Shaping a minibinder against a hydrogenase maturation protease

The target is a hydrogenase maturation protease from Flavobacteriaceae: MKDYETKILLLGIGNSGRSDDGLGWAFLDAMQDKLTSEFDLEYRYQLQIEDAELISNYDVVYFIDAHLDQFAQGYHLEPCLPLRTESFSTHQLDPRTVVYLCESIYNKRPETFTLGISGVAFDLNIGISAQAKSNLSNALNFFENSILELTINK

The starting design is a 65-residue minibinder: LSYREQAQELRKELVALARQLRDARRGNSPAAPAIAERTVETIAILFAVMDLDAPFGRAGGHYGR

Modelled complex:
Amino acid sequence: MKDYETKILLLGIGNSGRSDDGLGWAFLDAMQDKLTSEFDLEYRYQLQIEDAELISNYDVVYFIDAHLDQFAQGYHLEPCLPLRTESFSTHQLDPRTVVYLCESIYNKRPETFTLGISGVAFDLNIGISAQAKSNLSNALNFFENSILELTINK
Amino acid sequence: LSYREQAQELRKELVALARQLRDARRGNSPAAPAIAERTVETIAILFAVMDLDAPFGRAGGHYGR
Repeated sequence: MKDYETKILLLGIGNSGRSDDGLGWAFLDAMQDKLTSEFDLEYRYQLQIEDAELISNYDVVYFIDAHLDQFAQGYHLEPCLPLRTESFSTHQLDPRTVVYLCESIYNKRPETFTLGISGVAFDLNIGISAQAKSNLSNALNFFENSILELTINK
Repeated sequence: LSYREQAQELRKELVALARQLRDARRGNSPAAPAIAERTVETIAILFAVMDLDAPFGRAGGHYGR
């Protein structure tokens, strides 16, 4: 029996009222029934300063968001490294700034990643484009097979 | 107060401000913008104090350079 259980946050960022900007939330919606107890889900329209406290409670954090770049597989996973900026507001923060604040204020350094999912339409509209649905499917398959299955089996 | 001690006090204040901001936003409080402004200002002060506390960083075994 483990004395400590790893806590993992999936933090979906987006706006479902702006077409493919809803990809982060769609990712969480699709994953929610597949997750085990070490995973928590949080939905955000945009990141805020108080999210630095939120992530300080986790060992691993995935920031999941739509991306303007068209990745070959439709998604891209990369480490989310801290970035100090002198110009920010308390809302609509870069994930890297949230990580920096988590470290500088709370003395915590979760292992943090960005999962960007390629979107093509961002107009005021409800629904995800056909291309974005394909990209989302690829991202979901990747996460299930490469991250979720490894976490569950360990 | 040393710069290190000032930074610690600012961190305590920021923990409280972040909680107040979260609560104000959840409650749709008219105070939320003012709390947010104070939080941003306090972060800026913390960053400045952190810079003064560590002007060139600390290197083990390095003296006088």

Two binder helices cover the site. Helix 1 runs from the target's Ser104, Ile105 and Tyr106 to a polar patch made of Gln48, Glu50 and Glu53. Helix 2 lies across the target's largely hydrophobic Ile49, Phe88, Tyr100 and Leu101, flanked by loop residues Arg84 and Thr90. All structures and binding outcomes here come from computation, and none has been measured.

1. Q: What do R25V in helix 1 and D51G in helix 2 do together? A: Predicted affinity falls sharply, and the starting design stays. Binder Arg25 forms a salt bridge with target Glu50 and hydrogen bonds with Gln48 and Thr90, while binder Asp51 pairs with target Arg84. Valine and glycine can supply none of these side-chain bonds, and the variant has no reliable placement on the target. Either loss could be responsible.

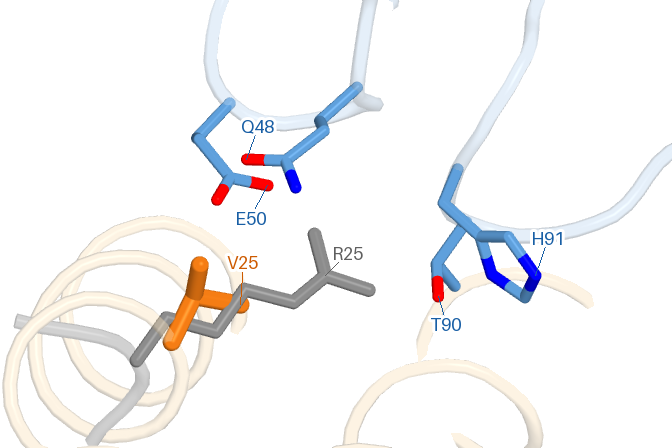
R25V beside target Gln48, Glu50 and Thr90, with the old side chain in gray, the new one in orange and the target's residues in blue. Here and below, any dashes link polar atoms that lie close in one sampled model; the discussion ignores those that don't recur across predictions.

2. Q: What about G57R, in a binder loop? A: The modelled interaction gets stronger, and G57R is carried forward. Neither glycine nor arginine touches the target consistently here, so the contacts do not explain the gain.

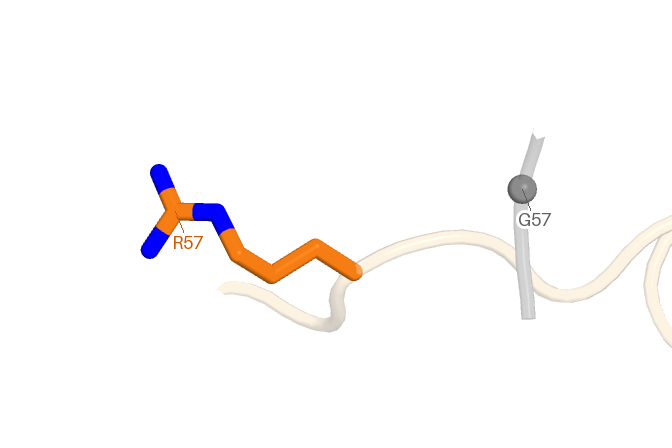
G57R, with no target residue close enough to draw.

3. Q: How does V40L in helix 2 fare? A: It is predicted to bind far more weakly and is dropped. Binder Val40 rests against target Thr90. Leucine also reaches target Phe88, but the binder shifts position, which suggests that the longer side chain does not fit the original arrangement.

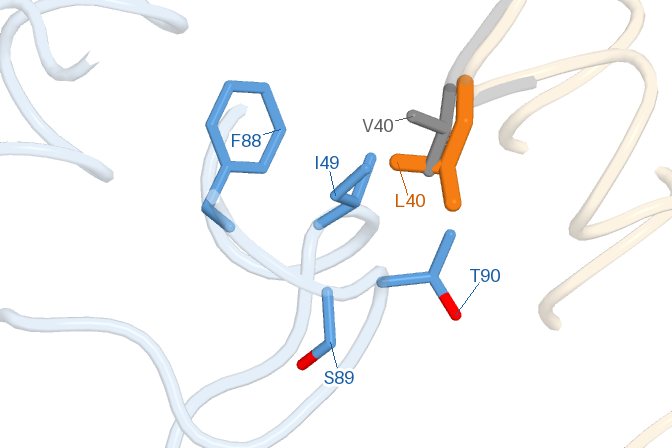
V40L among target Ile49, Phe88, Ser89 and Thr90.

4. Q: What happens with A36F, a turn earlier in helix 2? A: Predicted affinity rises substantially, and A36F joins the best design so far. Binder Ala36 touches target Thr90, whereas phenylalanine lies against target Ile49. Covering that hydrophobic side chain with a ring probably outweighs the loss of a hydrogen bond from binder Arg25 to the backbone of target Thr90.

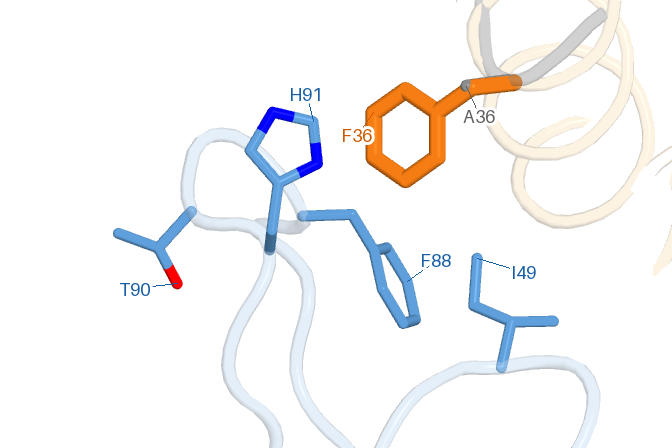
A36F near target Ile49, Phe88 and Thr90.

5. Q: What comes of pairing L21K in helix 1 with F47N in helix 2? A: The pair is predicted to destabilize the complex severely, and neither is kept. Binder Leu21 sits against target Glu50, and binder Phe47 against target Arg84 and Tyr100. With both hydrophobic side chains turned polar, no convincing bound arrangement emerges. This trial cannot separate their effects.

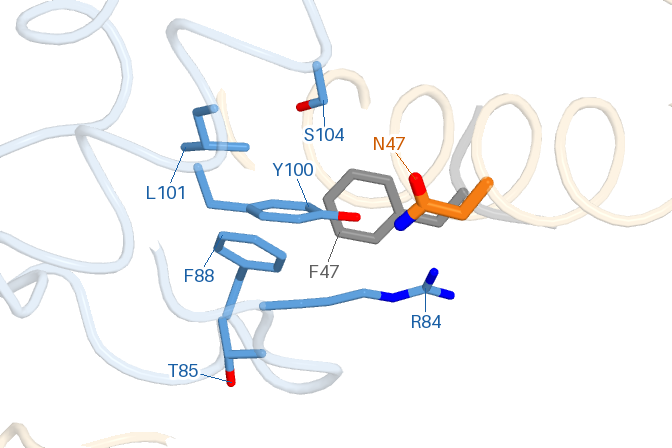
F47N near target Arg84, Phe88, Tyr100 and Leu101.

6. Q: How do V40F in helix 2 and H62I in the loop affect the design? A: It is predicted to bind much worse, so both are set aside. Binder residue 40 now touches target Phe88 whether it is valine or phenylalanine, and residue 62 has no lasting contact in either form. Crowding at position 40 would fit with V40L, though H62I may contribute.

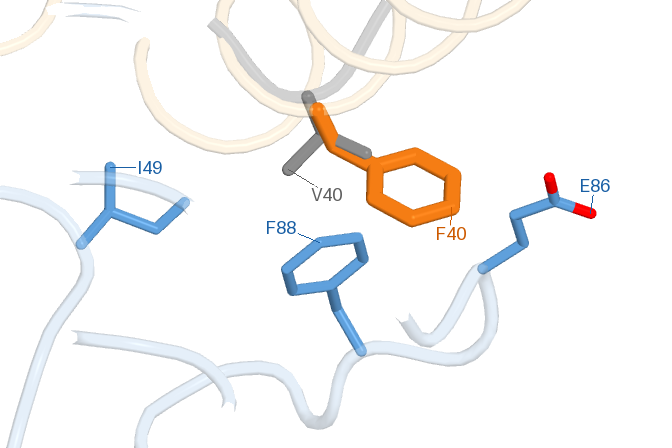
V40F beside target Ile49, Glu86 and Phe88.

7. Q: What does F47E do in helix 2? A: The modelled interaction gets far weaker, and Phe47 stays. Glutamate replaces the ring lying against target Arg84 and Tyr100, and the binder can no longer be placed with confidence. An acid might seem a good partner for Arg84, but partly burying a charge beside Tyr100 may cost more than any pairing returns.

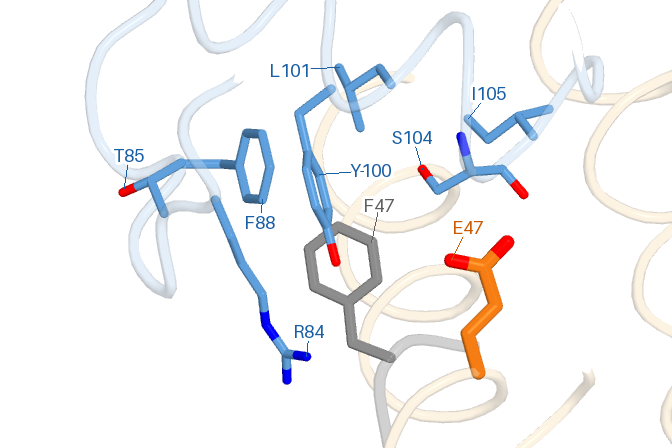
F47E with target Arg84, Phe88, Tyr100 and Leu101.

8. Q: And R11L, in helix 1? A: Predicted affinity falls steeply, and the substitution is rejected. Binder Arg11 donates a hydrogen bond to the backbone of target Ser104 and leans on Ile105. The leucine variant has no dependable binding position. Leucine is shorter and its side chain cannot donate that bond, so arginine's reach and polar tip probably matter.

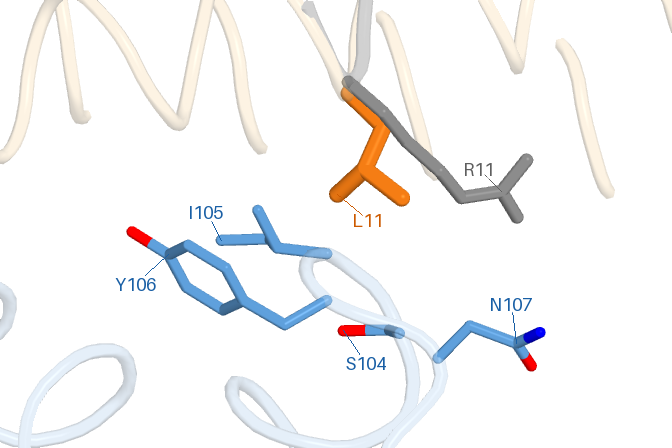
R11L near target Ser104, Ile105 and Tyr106.

9. Q: What follows from R11I and R25Y, both in helix 1? A: The variant is predicted to bind much more weakly, and both arginines stay. It gives up the side chains that bond to target Ser104 at one end of the site and to Gln48 and Glu50 at the other. Its placement is too uncertain to assign new contacts, and both substitutions may play a part.

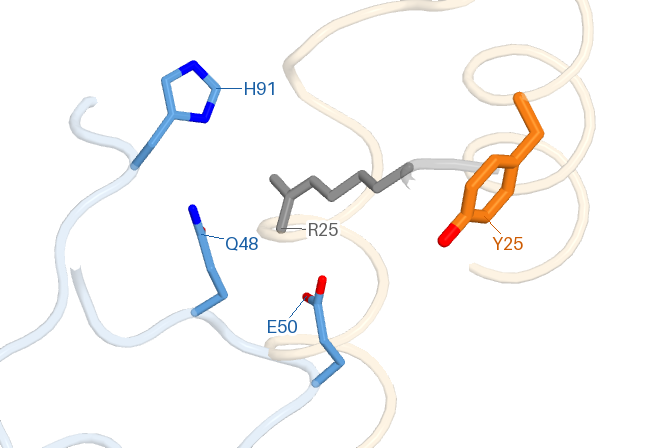
R25Y beside target Gln48, Glu50 and His91.

10. Q: What does R25Y do alone? A: It is predicted to destabilize the complex greatly and is discarded. Binder Arg25 hydrogen-bonds to target Gln48 and pairs with Glu50, while the tyrosine variant finds no clear way to sit. Tyrosine offers bulk and a hydrogen-bonding group, so the missing positive charge is a likely cause.

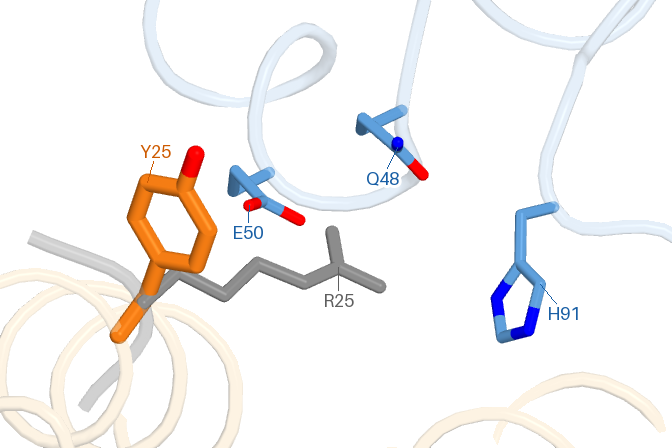
R25Y on its own, with target Gln48, Glu50 and His91.

11. Q: How does helix 2 respond to I43F with F47Y? A: Predicted affinity falls a long way, leaving the best design so far unchanged. Binder Ile43 nestles among target Ile49, Phe88 and Leu101, and binder Phe47 meets target Arg84 and Tyr100. The variant yields no trustworthy complex. Both substitutions add bulk and could overfill this patch, but neither is tested alone.

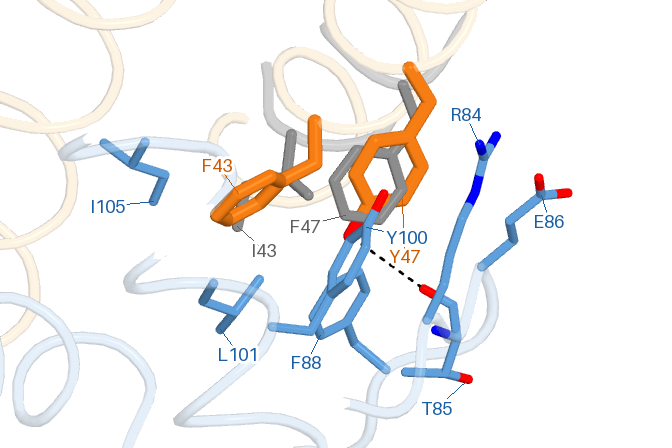
I43F and F47Y among target Arg84, Phe88, Tyr100 and Leu101.

12. Q: What is the effect of R19E in helix 1 plus L46M in helix 2? A: The design is predicted to bind far worse, and neither is retained. Binder Arg19 forms a salt bridge with target Glu53, while binder Leu46 only grazes target Ser104 and Ile105. The variant's position is unresolved. Repulsion between the new glutamate and Glu53 is plausible, although methionine may share the blame.

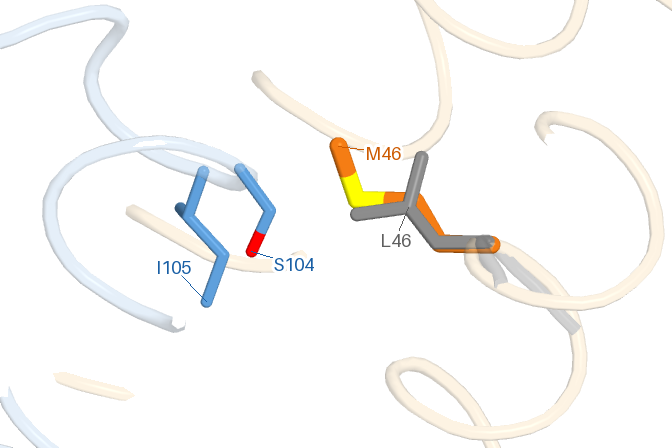
L46M near target Ser104 and Ile105.

13. Q: What does D51G in helix 2 do by itself? A: The modelled interaction gets weaker, so Asp51 remains. Glycine loses the salt bridge to target Arg84, and the binder shifts. Binder Arg11 moves its hydrogen bond from the backbone of target Ser104 to that of Ile105, Arg25 loses its bond to target Gln48, and Arg22 leaves target Glu50. New contacts from binder Leu14 and Val15 to target Tyr106 and Glu53, respectively, apparently do not compensate.

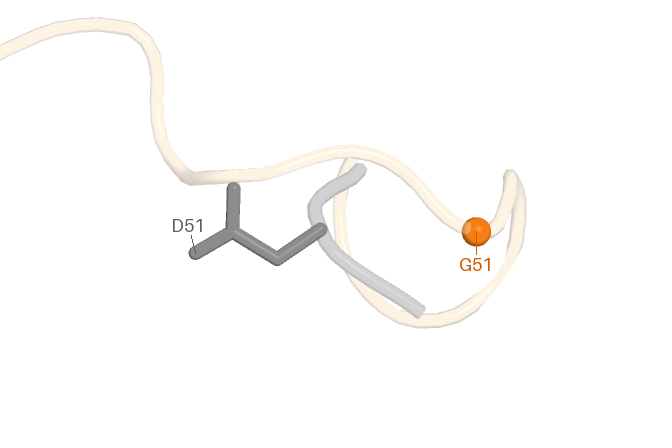
D51G, with no target residue near enough to show.

14. Q: What do A18I in helix 1 and A44L in helix 2 bring? A: The variant is predicted to bind more tightly, and both are carried forward. Binder Ala18 only brushes target Glu50 and Tyr106, whereas isoleucine sits against both and reaches Ile49 and Ile105. Binder Ala44 has no stable contact, but leucine meets target Glu86 and Phe88. Both seem to fill spare room with nonpolar surface, though their separate shares are unknown.

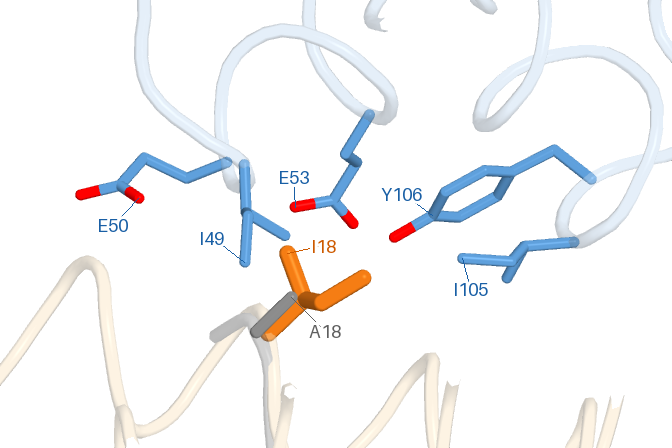
A18I among target Ile49, Glu50, Ile105 and Tyr106.

15. Q: How does Y63H in the binder's loop fare? A: Predicted affinity is about the same, and Tyr63 is kept. Neither ring makes a persistent contact with the target, which fits the lack of effect.

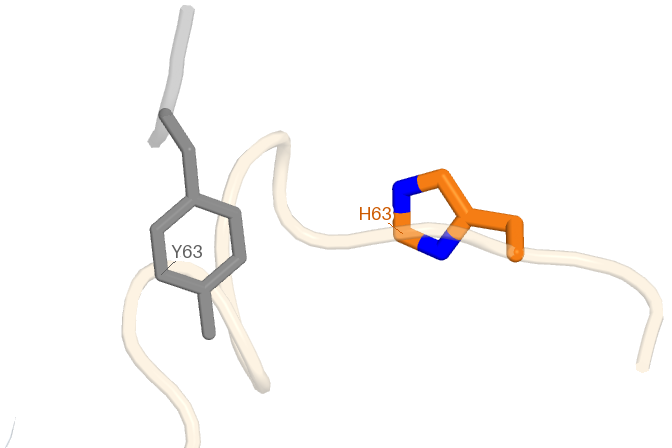
Y63H, with no target residue within drawing range.

16. Q: What does F47N do alone, now that the binder carries Ile18 and Leu44? A: It is predicted to bind about as well, and the best design so far keeps Phe47. The ring touches target Arg84, Phe88, Tyr100 and Leu101. Asparagine stays against Arg84 and Tyr100 and adds a hydrogen bond to Tyr100, perhaps offsetting the lost packing. The result of trial 5 may therefore reflect L21K, or the absence there of Ile18 and Leu44.

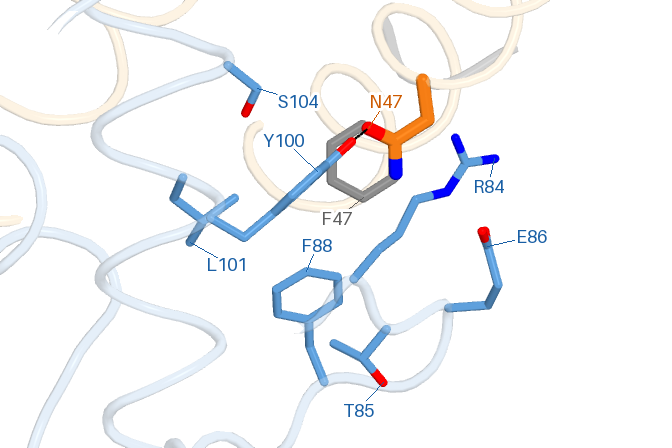
F47N beside target Arg84, Phe88, Tyr100 and Leu101.

17. Q: What happens with Y63D in the loop? A: The modelled interaction is essentially unchanged, and the substitution is not adopted. Like tyrosine, aspartate has no regular partner on the target. Binder Phe36 picks up a contact with target Phe88, without evident benefit.

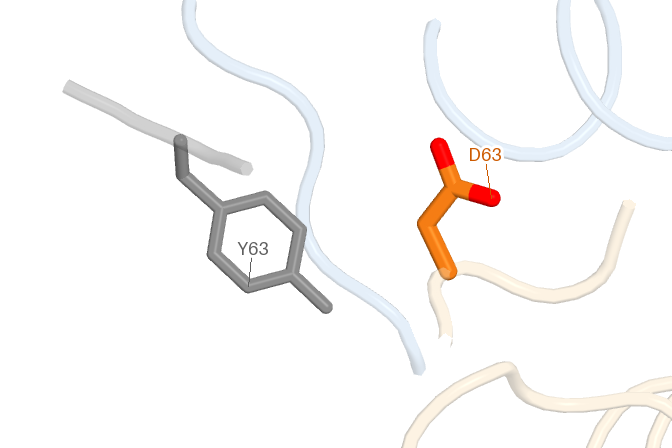
Y63D, with no target residue close enough to appear.

The best design overall comes from trial 14, carries A18I, A36F, A44L and G57R, and is predicted to bind far more tightly than the start, with a confidently modelled interface: LSYREQAQELRKELVALIRQLRDARRGNSPAAPAIFERTVETILILFAVMDLDAPFRRAGGHYGR

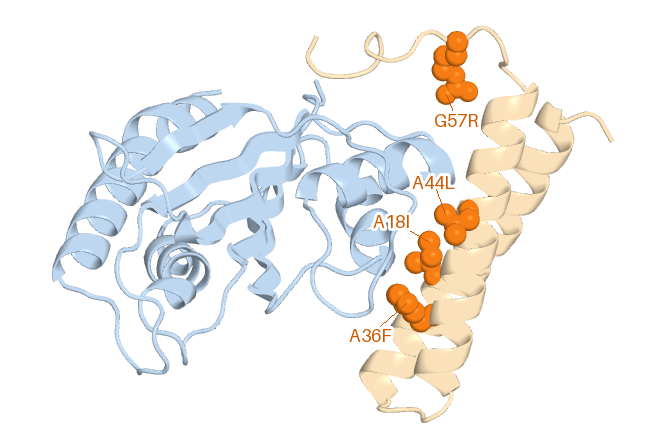
The whole final complex, with the target in pale blue, the binder in pale orange and the side chains that differ from the start as orange spheres.

Against this target, the predictions favor a hydrophobic center edged with complementary charges. On helix 1, they favor arginines at 19, 22 and 25 facing target Glu53 and Glu50, and Arg11 reaching the backbone of target Ser104. On helix 2, they favor Asp51 opposite target Arg84. In the center, binder Phe36 covers target Ile49, and binder Ile43 sits among target Ile49, Phe88, Leu101 and Ile105. Binder Ile18 and Leu44, favored as a pair, extend that packing.

The predictions argue against side chains larger than valine at binder position 40, and against removing the charges at 11, 25 or 51. Position 47 accepts phenylalanine or, in the final design, asparagine, but glutamate is disfavored where it is tried. Away from the interface, position 63 tolerates histidine and aspartate, and Arg57 is favored for reasons the contacts do not reveal.